Biochemist: The target is large ribosomal subunit protein uL23: MAPKAKKEAPAPPKAEAKAKALKAKKAVLKGVHSHKKKEDPRNKLDHYAIIKFPLTTESAVKKIEDNNTLVFIVDVKASKHQIKQAVKKLYDIDVAKVNTLIRPDREKKACVRLAPDYNALDVANKTGII

The starting nanobody is: EVQLVESGGGLVRAGGSLRLSCAASLRSSSLRISSWGWFRQDPGKEREFVAAIWVSDGSTSYPDSVKGRFTISKDNARNAVYLQMNNLKPEDTAVYYCAVLALDTRRHRMLAYWGQGTQVTVSS

Co-folded model of the target and the binder:
Amino acid sequence: MAPKAKKEAPAPPKAEAKAKALKAKKAVLKGVHSHKKKEDPRNKLDHYAIIKFPLTTESAVKKIEDNNTLVFIVDVKASKHQIKQAVKKLYDIDVAKVNTLIRPDREKKACVRLAPDYNALDVANKTGII
Amino acid sequence: EVQLVESGGGLVRAGGSLRLSCAASLRSSSLRISSWGWFRQDPGKEREFVAAIWVSDGSTSYPDSVKGRFTISKDNARNAVYLQMNNLKPEDTAVYYCAVLALDTRRHRMLAYWGQGTQVTVSS
């Protein structure tokens, strides 16, 4: 039975709205709270499932050259922490910072700044991004 | 190792259509294609993103410059990707490159591979 549809849903409107918003956010973060409760919420996105494709647009190449930053299209459900871990693993580098931008059409872009001892242009050449 | 071969480029009048194809040959059992991409580049200019498709769920991405006119699709059985280009404009003239993002499942490393490119020329 869906316990979320249980009896206590009609609490005060403000508390109910907050509870609904929090529940939706948790579902997005986990990819789903296991509607059967059999799914482990820590069944994370595989690292390769997080990275959709590296971008080599004019602005992305500028970030590689000027800001030590790689740009990726990523899964809209991916958190900054998940993106950081995926890039560290799949590109064998350390990451200083991840910034994300979500477009209205459900595209998520991640700007991944590498740690100072890694050079984004070198990594891009070695991995075929450029 | 992934080898990519593009085809379908050529000369077309503005307003016309072309369909690009790209076939992949994987030379290692540990490699798996994670996603496909199409990029284009004019001489002396930087490479431009055109389309991507994610193999696991078929989701796609396009820049505004081609959205609504271009469609990427895949055929997993043939290890191939396609780009249907409609309502072509002179500014779509470029060399078009097929690309894959491949996962080495043994080492969990991601590598990008590129085709040699196919010329698309759109005349007014």
């Amino acid at each position: 039975m869906a316990p979320k549809a249980k009896k206590e849903a009609p609490a005060p409107p403000k508390a109910e709205a907050k509870a609904k918003a929090l529940k939706a956010k948790k579902a997005v973060l986990k990819g789903v709270h296991s509607h059967k409760k059999k799914e482990d919420p820590r069944n994370k996105l595989d690292h390769y499932a997080i990275i959709k494709f590296p971008l080599t647009t004019e602005s992305a190449v500028k970030k590689i050259e000027d800001n030590n930053t790689l740009v990726f299209i990523v899964d809209v459900k991916a958190s900054k922490h998940q993106i950081k871990q995926a890039v560290k693993k799949l590109y064998d580098i350390d990451v200083a910072k991840v910034n994300t931008l979500i477009r209205p059409d459900r595209e998520k872009k991640a700007c991944v700044r590498l740690a100072p001892d890694y050079n984004a242009l070198d990594v891009a050449n070695k991995t075929g991004i450029i | 190792e992934v080898q990519l071969v593009e085809s379908g480029g050529g000369l077309v009048r503005a307003g016309g259509s072309l369909r690009l194809s790209c076939a992949a040959s994987l030379r290692s059992s540990s490699l798996r294609i994670s996603s496909w991409g199409w990029f284009r580049q004019d001489p002396g200019k930087e490479r431009e993103f055109v389309a991507a498709i994610w193999v696991s769920d078929g989701s796609t991405s396009y820049p505004d410059s081609v959205k609504g006119r271009f469609t990427i699709s895949k055929d997993n059985a043939r290890n191939a990707v396609y780009l249907q280009m409609n309502n072509l404009k002179p500014e779509d003239t470029a060399v078009y490159y097929c690309a894959v993002l491949a996962l080495d499942t043994r080492r969990h490393r991601m590598l990008a591979y590129w085709g040699q490119g196919t010329q698309v020329t759109v005349s007014s």

Structural biologist: All structures and binding outcomes here are computer predictions, not measurements.

Biochemist: Numbering each chain sequentially, what do the nanobody substitutions S35->V and R109->N do?

Structural biologist: Computed binding drops sharply. In CDR1, S35 hydrogen-bonds to the target's K52 backbone and rests against its F53. In CDR3, R109 forms a salt bridge with target D92 and a hydrogen bond to the K89 backbone. Valine lacks the hydroxyl and asparagine the charge, but no reliable pose emerges to show which matters.

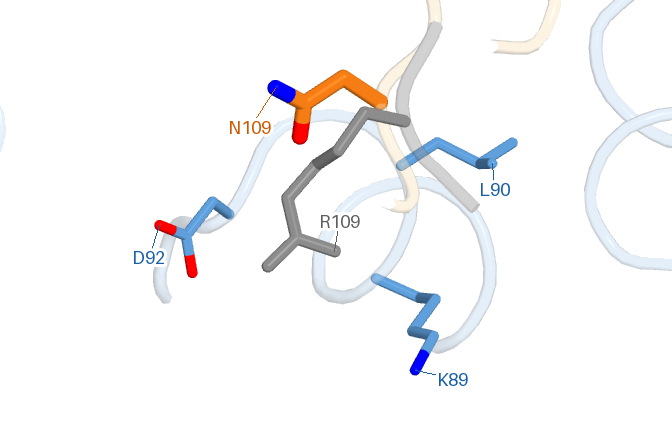
R109->N is overlaid on the earlier pose near target K89, L90 and D92, with the old side chain gray, the new orange and the target blue. Dashes in these pictures mark polar contacts in a single prediction; the discussion ignores those that don't recur across predictions.

Biochemist: And R109->G alone?

Structural biologist: It underperforms in silico. Glycine only grazes target L90, losing the links to K89 and D92, which suggests that arginine's reach and positive charge help.

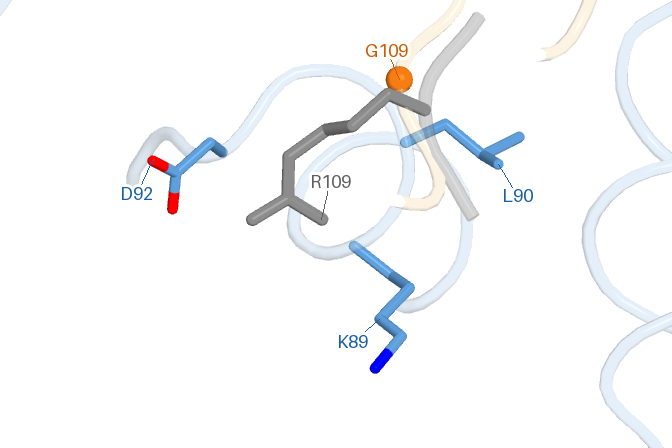
R109->G is shown with target K89, L90 and D92.

Biochemist: What about S35->T with R109->Y?

Structural biologist: The modelled interaction gets much weaker. Threonine keeps a hydroxyl but adds bulk, while tyrosine cannot form the salt bridge with target D92. The pose is too uncertain to blame either.

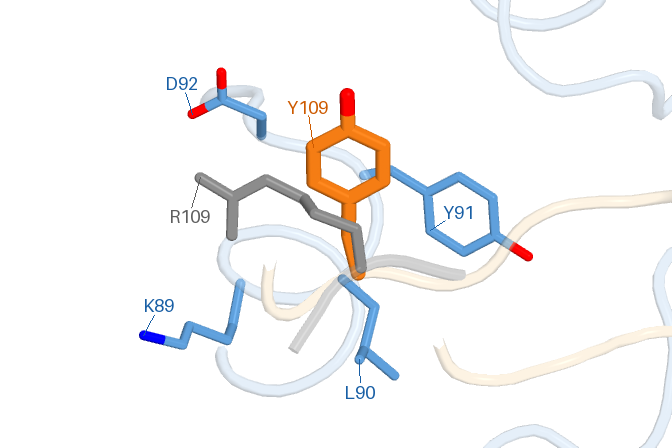
R109->Y is overlaid on the earlier pose beside target K89 through D92.

Biochemist: The next round pairs S35->M with L103->E.

Structural biologist: Computed binding falls steeply, with no dependable pose. Methionine removes the hydroxyl that bonds to target K52, and glutamate puts a charge where CDR3's leucine lies against target Y48. Either could be costly.

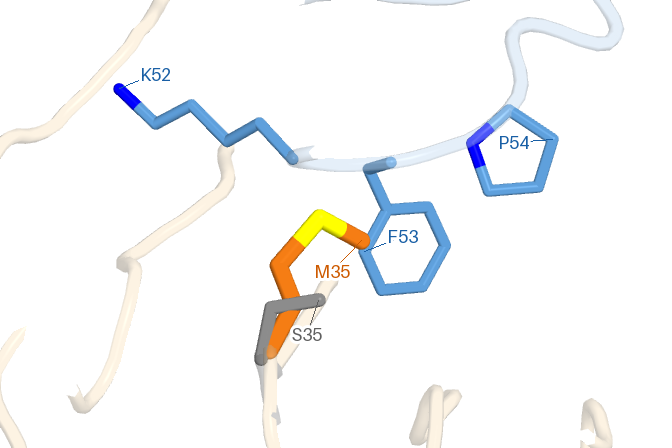
S35->M is overlaid on the earlier pose near target K52, F53 and P54.

Biochemist: How does L101->V fare?

Structural biologist: The modelled interaction weakens. This CDR3 residue touches target F53 and P54 both before and after, so the shorter valine perhaps fills that hydrophobic space less well.

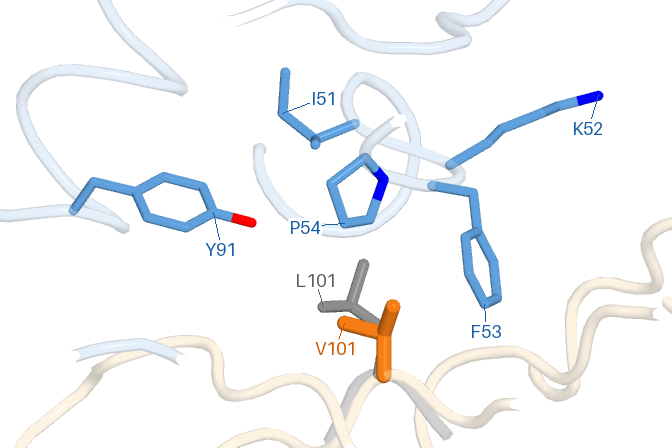
L101->V is shown with target residues including F53 and P54.

Biochemist: And L101->V together with R109->K?

Structural biologist: The pair underperforms badly in silico, more than valine alone, and cannot be placed reliably. Lysine keeps the charge but may not reproduce arginine's bonds to target K89 and D92.

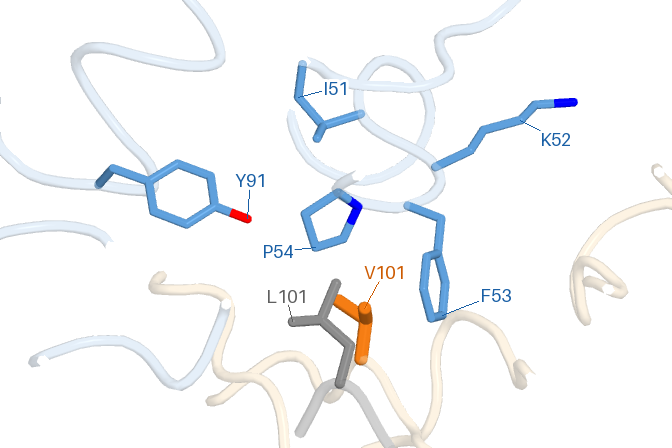
L101->V appears near target F53, P54 and Y91.

Biochemist: What happens with W54->F and A112->V?

Structural biologist: Computed binding goes up, and this becomes the parent sequence. In CDR2, the smaller ring keeps target A49 and K52 but trades I50 and D75 for I51. In CDR3, valine retains alanine's backbone bond to target T127 and contact with G128, and also reaches F53, P54 and I129. Nanobody S61 gains a hydrogen bond to target K52, though nanobody D57 now lies near the like-charged target D75. Fuller hydrophobic packing is a plausible cause, but neither substitution is isolated.

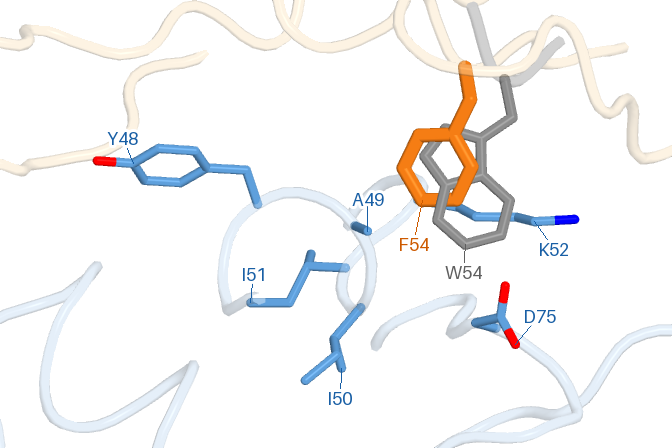
W54->F is shown with target Y48 through K52 and D75.

Biochemist: From that parent, what do M110->I and V112->S do?

Structural biologist: They weaken the modelled interaction. Isoleucine preserves methionine's backbone bond to target L90 and its packing on L90 and Y91. Serine keeps the bond to target T127 but gives up F53, P54 and I129, and the pose shifts. That fits a need for hydrophobic bulk at 112, though isoleucine may contribute.

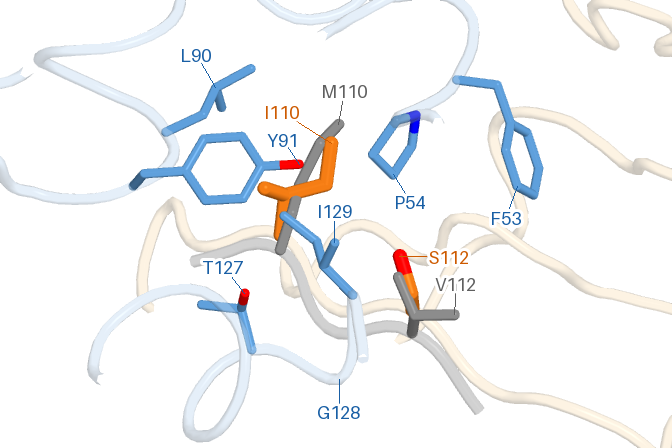
V112->S and M110->I are shown with target F53, P54, L90, Y91 and T127 through I129.

Biochemist: What about S59->I in CDR2?

Structural biologist: Computed binding goes down. In this parent, serine only brushes target K52, and isoleucine makes no lasting contact. As the pose moves, nanobody S61 loses target K52 and nanobody V112 loses target F53, so the cost may be indirect.

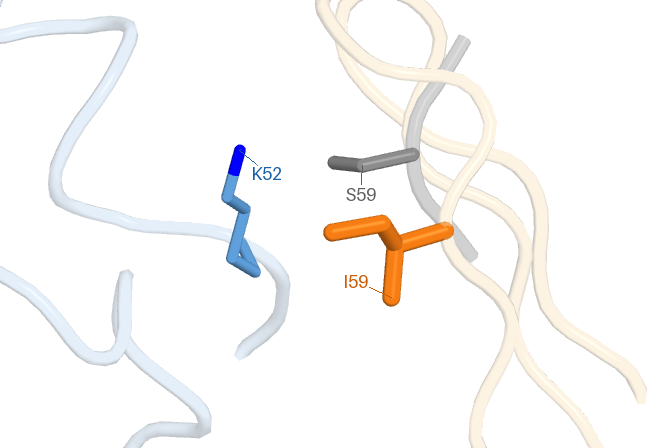
S59->I is shown beside target K52.

Biochemist: The next round combines W36->I and G37->I.

Structural biologist: It underperforms heavily in silico, leaving no trustworthy pose. Both original residues make only glancing contact with target F53. Replacing a normally buried tryptophan and enlarging a glycine could disturb the nanobody's own fold.

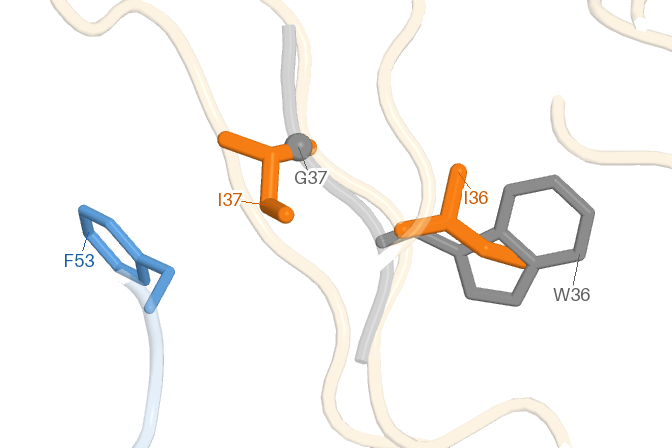
G37->I and W36->I are shown near target F53.

Biochemist: And G37->D with Y113->F?

Structural biologist: The modelled interaction is far weaker, again without a settled pose. CDR3's Y113 has no persistent target contact, whereas G37 borders target F53. There may be little room for a side chain there, although both rounds changing G37 carry another substitution.

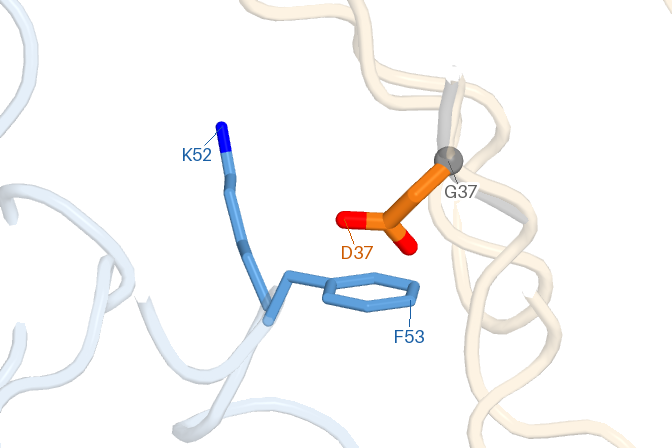
G37->D is overlaid on the earlier pose near target K52 and F53.

Biochemist: How about R109->K with Y113->E?

Structural biologist: Computed binding declines. Lysine still touches target D92 but loses the salt bridge and the K89 backbone bond, while nanobody M110 slips off target Y91. Position 113 stays clear of the target. Positive charge alone seems insufficient at 109, though the glutamate may also matter.

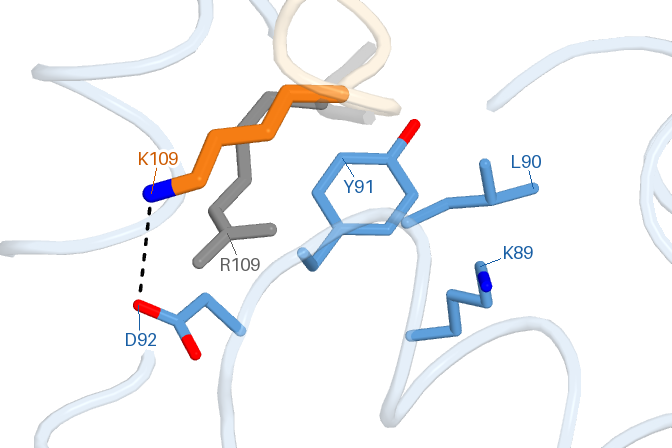
R109->K is shown with target K89 through D92.

Biochemist: What comes of L101->P and M110->A?

Structural biologist: There is a large drop in computed binding. Proline keeps target F53 but loses P54, and alanine holds the contacts with L90 and Y91 using much less side chain. The pose shifts, pulling nanobody F54 off target A49 and I51. Thinner packing or proline's backbone constraint could be responsible.

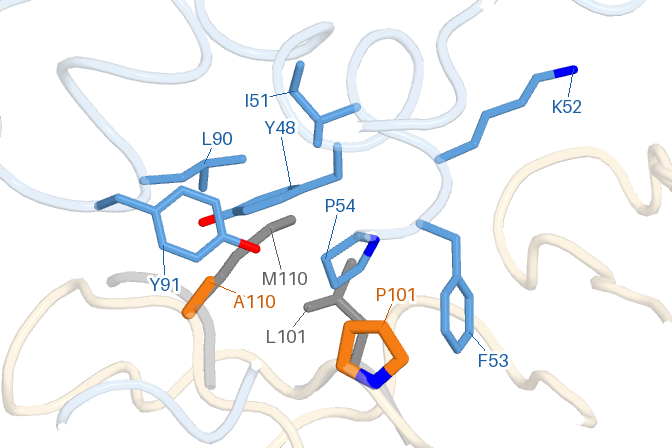
M110->A and L101->P are shown with target residues including F53, P54, L90 and Y91.

Biochemist: And V100->L with L111->A, both in CDR3?

Structural biologist: The modelled interaction weakens greatly. Position 100 still skims target F53, and 111 still touches target T127, so their own contacts explain little. The pose does move, and nanobody R109 loses its bond to the target's K89 backbone.

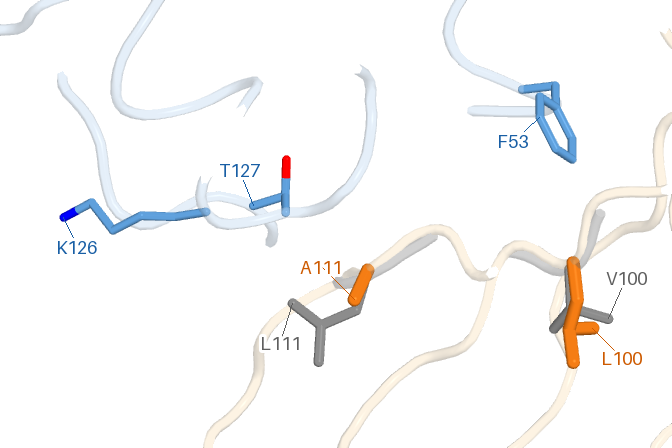
L111->A and V100->L are shown with target F53, K126 and T127.

Biochemist: What does L111->N do by itself?

Structural biologist: It outperforms the parent sequence in silico and replaces it. Asparagine rests against target T127 as leucine does, while a shift in pose moves nanobody S61's hydrogen bond from target K52 to E107. The contacts give no clear reason for the gain.

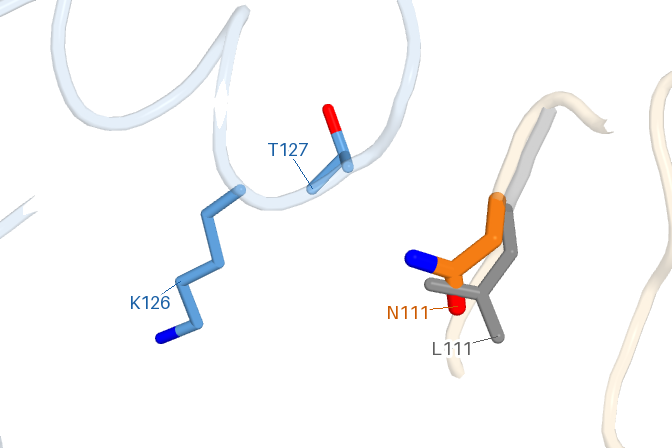
L111->N is shown near target K126 and T127, with the old binder overlaid on the new pose.

Biochemist: On that background, what about R109->D and N111->Y?

Structural biologist: Computed binding goes far down. Aspartate loses arginine's links to target K89 and D92, only grazes L90, and may be repelled by D92. Tyrosine still touches target T127. The pose shifts, breaking nanobody S59's hydrogen bond to target K52 and nanobody D64's salt bridge with target R103. Charge reversal is a likely contributor, but is not isolated.

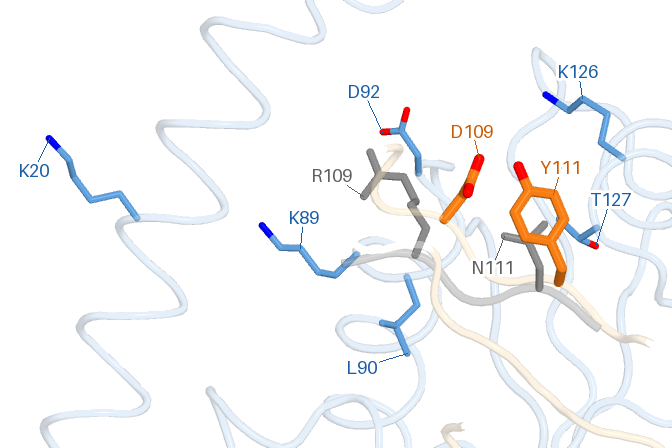
R109->D and N111->Y are shown with target residues including K89, D92 and T127.

Biochemist: And S34->N with T60->P?

Structural biologist: The modelled interaction gets stronger, so both are kept. In CDR1, serine makes only faint contact with target Y48 and I51, whereas the longer asparagine hydrogen-bonds to their backbones. In CDR2, threonine has no stable contact and proline just brushes target K52. The pose adjusts: nanobody A52 meets target K52 and nanobody F54 gains target I50 and D75, while nanobody R47 loses its bond to target T56. The new backbone bonds may explain the gain, but proline could also help by stiffening the loop.

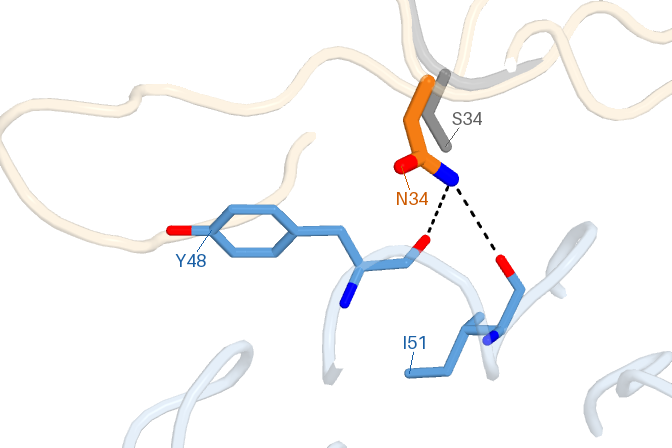
S34->N is shown with target Y48 and I51.

Biochemist: Which design comes out best overall?

Structural biologist: The one carrying S34->N, W54->F, T60->P, L111->N and A112->V. It far outperforms the starting nanobody in silico, with a confidently predicted interface.

Its sequence is: EVQLVESGGGLVRAGGSLRLSCAASLRSSSLRINSWGWFRQDPGKEREFVAAIFVSDGSPSYPDSVKGRFTISKDNARNAVYLQMNNLKPEDTAVYYCAVLALDTRRHRMNVYWGQGTQVTVSS

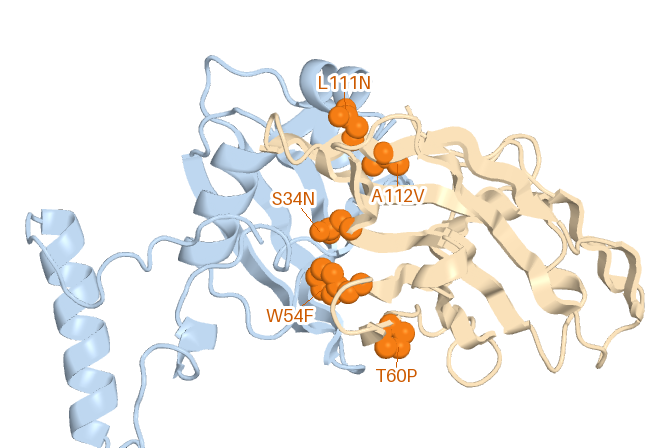
The final complex shows the target in pale blue, the nanobody in pale orange and the changed side chains as orange spheres.

Biochemist: So what does this target want from a binder?

Structural biologist: The predictions favor hydrophobic cover around the target's F53, P54 and L55, supplied by nanobody F39, F49, L101 and V112. Nanobody F54 lies along target A49 through K52, and nanobody M110 against target L90 and Y91.

Around that patch, they favor hydrogen bonds to the target's backbone: from nanobody N34 to Y48 and I51, from S35 to K52, and from the main chain at 110 and 112 to L90 and T127. Arginine suits 109, opposite target D92, and asparagine is preferred to leucine at 111.

They disfavor replacing nanobody R109, shortening L101 or putting isoleucine at 59. Changing S35, enlarging G37 and shrinking M110 or V112 also look best avoided, although that evidence comes only from paired substitutions.